# Editing a nanobody against ureidoglycolate hydrolase

The target was ureidoglycolate hydrolase from Sordariomycetes: MFTCASRALPRRLEAGVEREVFPVTVLERHPFTSQTFVPLRADPQSRYLVVVAPSLSPSAQDQQLPVPSSRPPGTIANRELPGRGLPDLKGLRAFIATTDQAVTYGAGTWHSPMVALGPADKAIDFFVFQFANEVSVEDCQEVLFGPSTVTIRLQPQSRASKL

The starting nanobody, numbered sequentially like the target, was: EVQLVESGGGVVQPGGSLRLSCVASRITSVGGYEAWYRQTPGNQRDWLATINRRKRAVYADSVKGRFTVSRDNAKNTVYLQMNSLRPEDTALYYCRDIFRWYWGQGTLVTVSS

Every structure and outcome here was predicted by computation, and none was checked by experiment.

## Design 1: F99I

The binder's F99, in CDR3, rested against P113 in a target loop. With isoleucine there, the design ranked better and became the parent sequence. The binder shifted, and I99 touched the target's F2 as well as P113, although binder W101 left target P10. A smaller, branched hydrophobic side chain may have let the loop settle more comfortably.

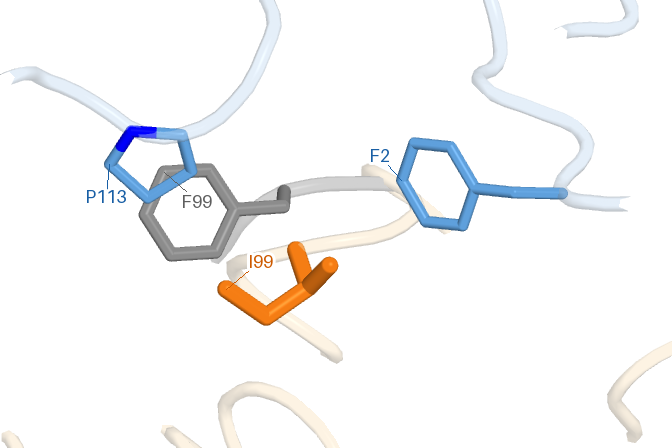
F99I beside target F2 and P113, with the old side chain gray, the new one orange and target residues blue. Dashes in these pictures mark polar contacts in a single prediction; the description keeps to bonds found in a majority of the models.

## Design 2: N52G, R100F

In CDR2, N52 hydrogen-bonded to target E142 and lay against L144; in CDR3, R100 made a backbone-to-backbone hydrogen bond with target A5. Replacing both left the ranking essentially unchanged, and the parent sequence stayed. G52 only grazed the target, but the binder's R53 and R54 gained backbone hydrogen bonds to E142. F100 met target F2 and lacked the A5 bond. Gains and losses may have cancelled.

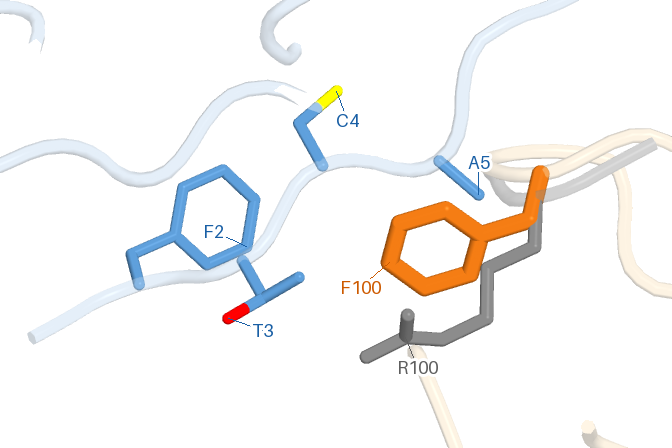
R100F near target F2, T3, C4 and A5.

## Design 3: Y33W

Y33 of CDR1 sat against the target's strand residues V26, E142 and L144, and hydrogen-bonded to E28 and E142. Tryptophan made the modelled interaction far weaker and was discarded. No reliable binding arrangement emerged. Tryptophan is bulkier and lacks tyrosine's hydroxyl, so it probably could not both fit this site and satisfy the glutamates.

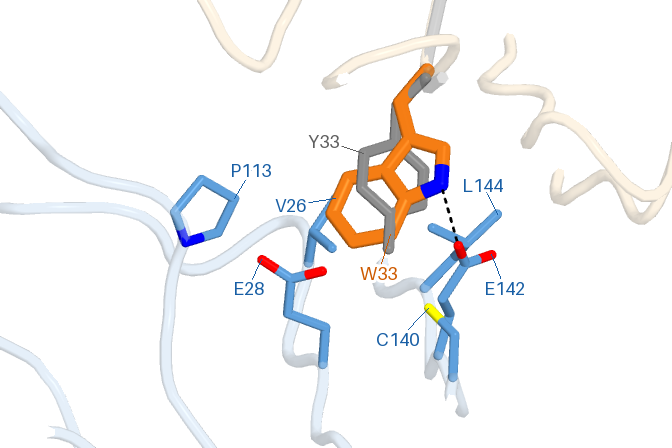
Y33W among target V26, E28, E142 and L144.

## Design 4: W101F

The CDR3 residue W101 lay against R7 in a target loop. The phenylalanine version ranked far worse and was dropped. It could not be placed on the target with confidence. A smaller ring offers an arginine less surface, which may have mattered in this parent sequence.

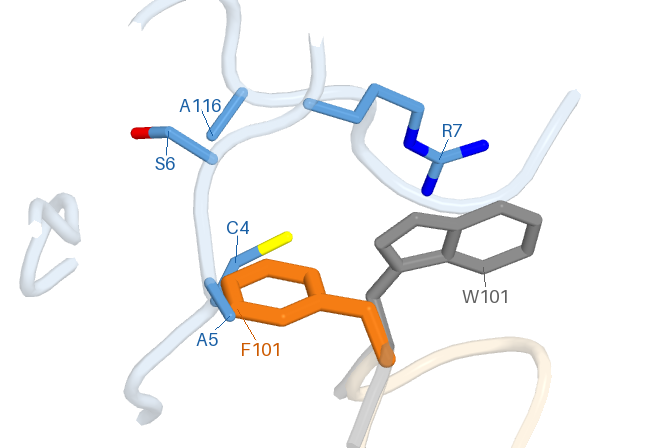
W101F near target A5, S6 and R7.

## Design 5: G32Y, N52G, W101F

G32 in CDR1 had no consistent target contact, N52 touched target E142 and L144, and W101 leaned on target R7. The modelled interaction got stronger, and all three edits entered the parent sequence.

Y32 made no lasting contact, and F101 still met R7. Beside the now tiny G52, binder R53 gained a salt bridge with target E28, contact with C140 and a backbone hydrogen bond to E142. Glycine may have let CDR2 approach this acidic patch differently, but no edit could be credited alone. The contacts did not explain why F101 was tolerated this time.

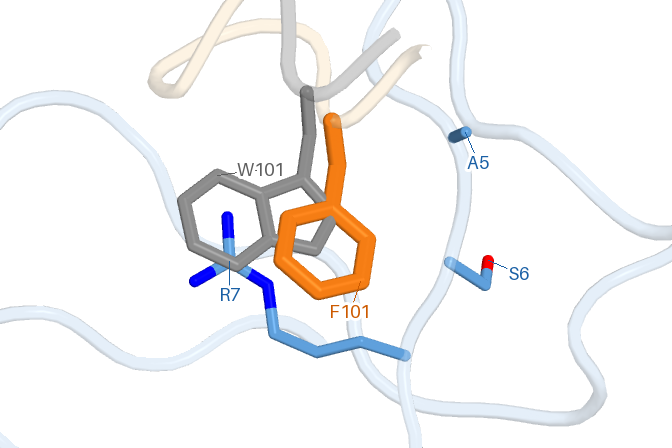
W101F beside target A5, S6 and R7.

## Design 6: I98D, R100F

In CDR3, I98 brushed target R7, T25 and V26, while R100 touched target F2 and held the backbone bond to A5. This pair ranked worse and was not kept. D98 and binder I99 gained backbone hydrogen bonds to R7, but F100 hardly reached A5. I99 lost F2, and binder Y33 packed less well against the glutamates. The new bonds apparently did not repay those losses.

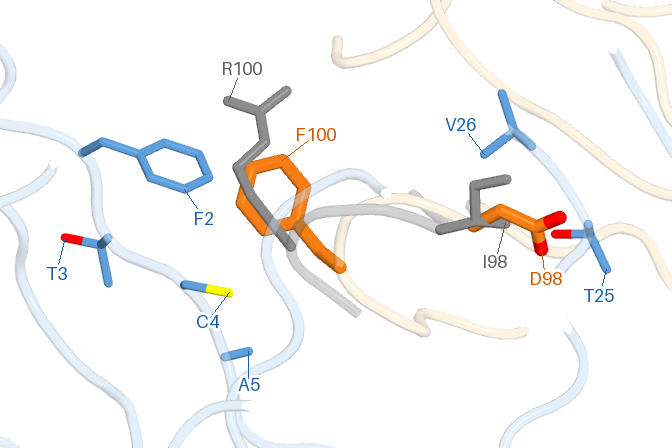
R100F and I98D near target F2, A5, T25 and V26.

## Design 7: Y32N, R53Y, V58T

Y32 had no steady partner. In CDR2, R53 engaged target E28, C140 and E142, and V58 rested on target L144. The modelled interaction weakened, so the parent sequence stood. N32 stayed out of contact and T58 still met L144, but Y53 kept only C140. Removing a positive charge beside the glutamates was a plausible cause, though it was not tested separately.

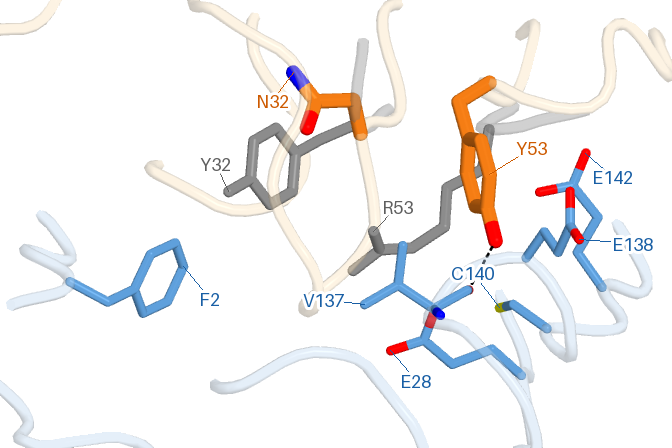
R53Y and Y32N with target E28, C140 and E142.

## Design 8: Y33M, I51Y, I99D

Y33 spanned target V26, E28, P113, E142 and L144. I51 in CDR2 skimmed L144, and I99 touched target F2 and P113. Ranking far worse, the design was set aside. The binder moved: M33 retained only V26, Y51 found no stable contact, and D99 traded its hydrophobic contacts for a backbone hydrogen bond to R7. Binder R100 also lost its A5 bond. Methionine cannot replace a hydroxyl, and aspartate suits a nonpolar patch poorly, so both may have contributed.

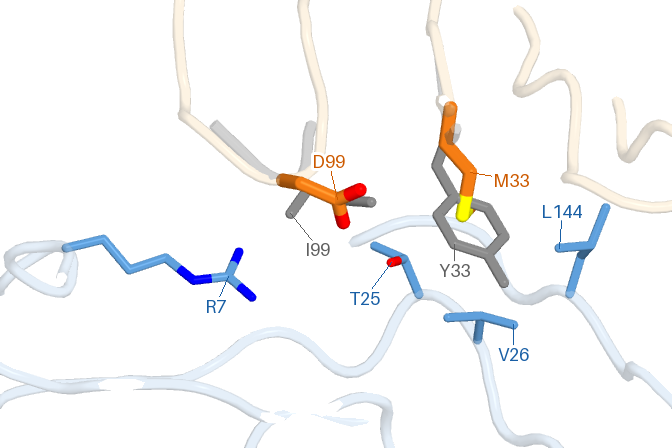
Y33M and I99D near target R7, T25, V26 and L144.

## Design 9: R100F

Here R100, with its F2 contact and backbone bond to target A5, was edited alone. The modelled interaction became much weaker, and arginine stayed. F100 lay against A5 and R7 without the bond, while the binder's Y33, I99 and Y102 lost contact with target E28, F2 and A5, respectively. Phenylalanine has the same backbone groups as arginine, so it probably acted by repositioning CDR3. The accompanying edits may have softened that cost in designs 2 and 6.

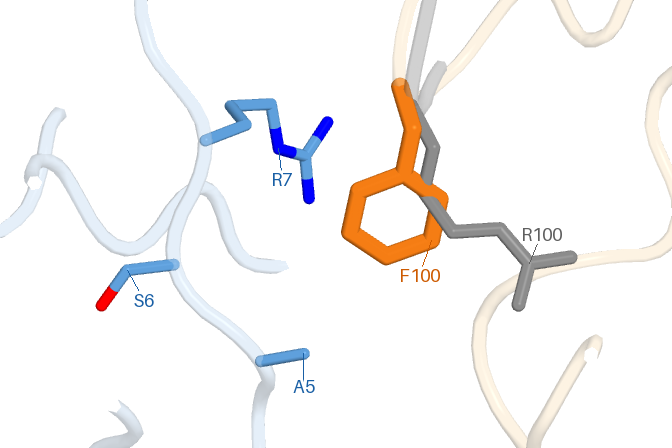
R100F beside target A5, S6 and R7.

## Design 10: Y33L, G52R, A57S

Y33 hydrogen-bonded to target E28 and E142, while CDR2's G52 and A57 only grazed target L144, G52 also nearing E142. This combination ranked far worse and was abandoned. The prediction gave no dependable complex. Leucine removed the hydroxyl and arginine may have crowded position 52, but their effects could not be separated.

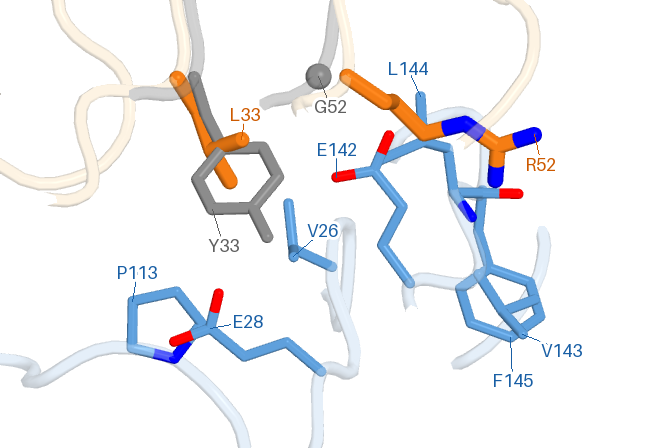
Y33L and G52R near target V26, E28, E142 and L144.

## Design 11: G52W, R56L, R100Q

G52 lay close to target E142 and L144, R56 in CDR2 hydrogen-bonded to the backbone of target Q64, and R100 paired with target A5. A much weaker modelled interaction left the parent sequence in place. Again the binder's placement was uncertain. Bulk at position 52 was one suspect, and the loss of either arginine another.

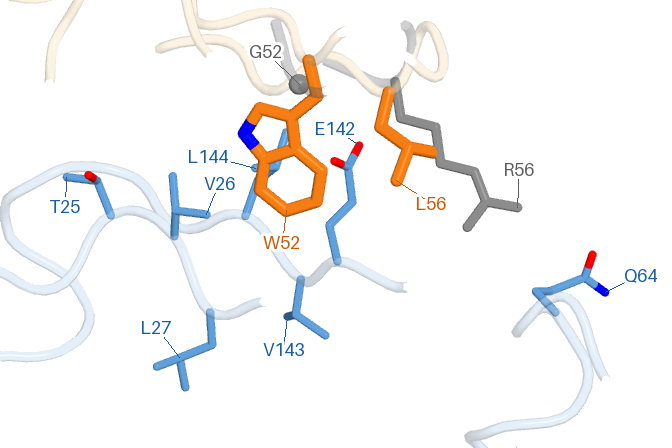
G52W and R56L near target Q64, E142 and L144.

## Design 12: F101W, Y102W

At the end of CDR3, F101 touched target R7 and Y102 touched target A5. With tryptophan at both positions, the design ranked better and took over as the parent sequence. W101 lay against R7, whereas W102 only brushed T3 and A5. The broader ring at 101 may have supported the arginine better, though the contacts showed no clear gain.

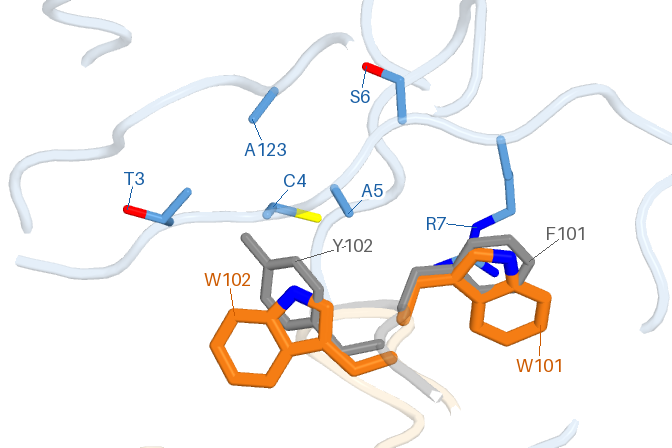
F101W and Y102W near target T3, A5 and R7.

## Design 13: G52S, R54K, R100W

G52 made little contact, and R100 held the A5 bond. R54 in CDR2 touched target P66, formed a salt bridge with E138, and made hydrogen bonds with C140 and E142. The modelled interaction got weaker, and the edits were rejected.

In a shifted complex, S52 gained a hydrogen bond to E142. K54 kept the C140 bond but lacked the salt bridge and P66 contact, W100 met target T3 instead of bonding to A5, and binder R53 lost C140 and E142. The serine's bond seemingly could not offset the wider disruption.

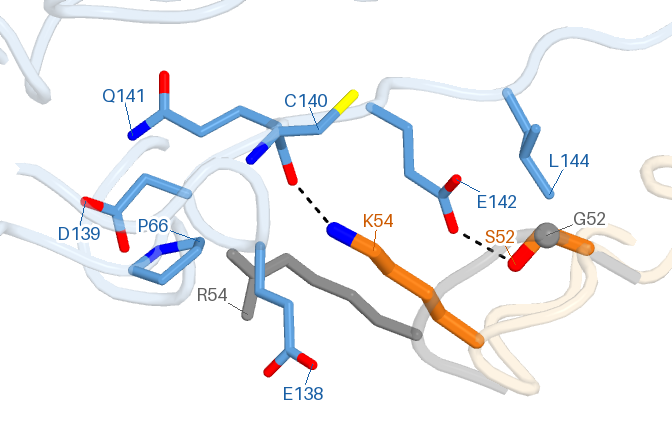
R54K and G52S near target P66, E138, C140 and E142.

## Design 14: W101F

W101 rested on target R7, now with W102 as its neighbour in the binder. Phenylalanine ranked far worse, so tryptophan remained. F101 still touched R7, but binder R100 lost its backbone bond to A5. The larger ring may have helped hold CDR3 in position, although design 5 showed that the need for it depended on the surrounding sequence.

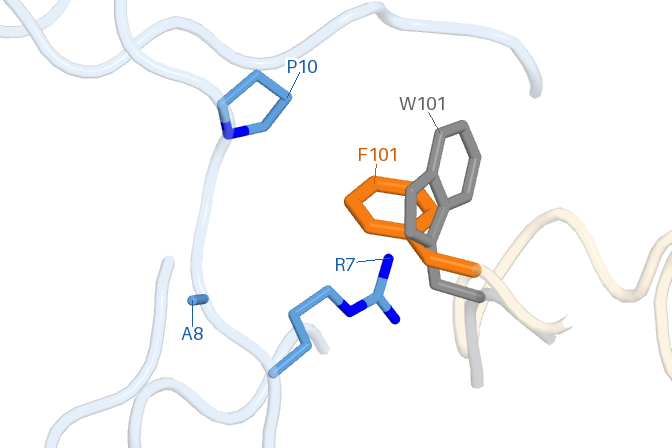
W101F near target R7, A8 and P10.

## Design 15: Y33L, I99Y

Y33 bonded to target E28 and E142, and I99 sat on target P113. The modelled interaction was far weaker, and neither edit was retained. After the binder shifted, Y99 reached target R7, F22, V26, P113 and V115 and hydrogen-bonded to S112. However, L33 touched only T25 and V26, and binder R100 lost the A5 bond. Extensive new contacts evidently did not replace the original anchors.

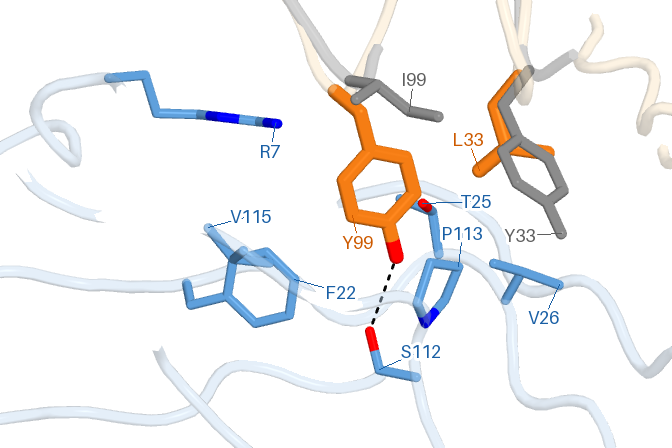
I99Y and Y33L among target R7, F22, V26, S112 and P113.

## Design 16: V58L

V58 lay against target L144. Leucine made no appreciable difference to the ranking, and the parent sequence kept valine. L58 extended to target F145, and binder T50 gained contact with L144. This spot seemed to accept a longer hydrophobic side chain without rewarding it.

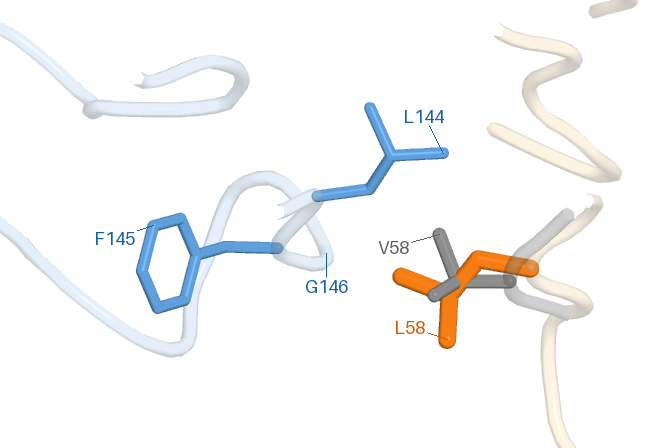
V58L beside target L144, F145 and G146.

## Design 17: I99Y, R100F, W101F

These CDR3 residues met target P113, A5 and R7, respectively. Edited together, they ranked far worse and were not adopted. Y99 touched F2 and P113, F100 met T3 without the A5 bond, and F101 lost steady contact. Binder R96 also came near target R7, an unfavourable pairing of positive charges. The loop had probably lost its fit along this stretch of the target.

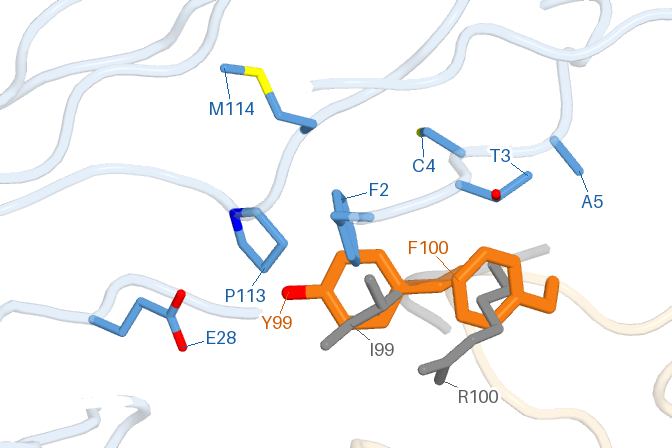
I99Y and R100F near target F2, T3, A5 and P113.

## What the predictions favor

Design 12 was the best overall, carrying G32Y, N52G, F99I and Y102W relative to the start. It ranked far better than the starting nanobody, and its interface was predicted with confidence.

Its sequence was: EVQLVESGGGVVQPGGSLRLSCVASRITSVGYYEAWYRQTPGNQRDWLATIGRRKRAVYADSVKGRFTVSRDNAKNTVYLQMNSLRPEDTALYYCRDIIRWWWGQGTLVTVSS

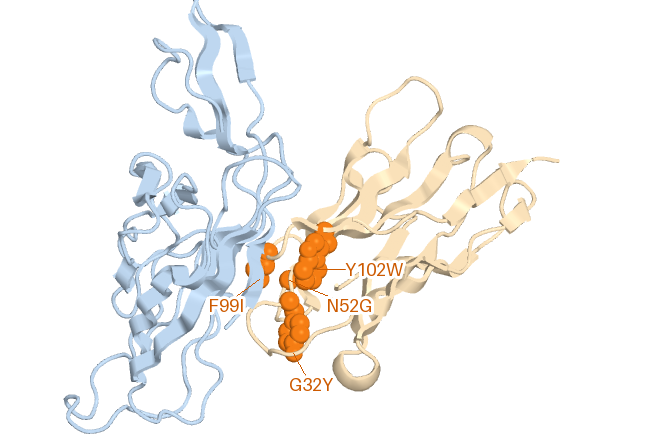
The final complex, with the target pale blue, the binder pale orange and side chains that differ from the start as orange spheres.

The predictions favor tyrosine at binder position 33, with its ring against target V26 and L144 and its hydroxyl available to E28 and E142. In CDR2, they favor arginines at 53 and 54 along the acidic region around target E138, C140 and E142, next to a small residue at 52. Valine or leucine at 58 suits target L144, while the unedited framework residue W47 covers target G146 and P147.

In CDR3, the modelled interface prefers a compact hydrophobic residue at 99 against target P113, arginine at 100 with its backbone bonded to A5, and, in the final sequence, tryptophan at 101 against R7. The predictions argue against replacing Y33, putting bulk at 52, placing an aromatic residue at 100, or gaining contacts at the expense of the A5 backbone bond.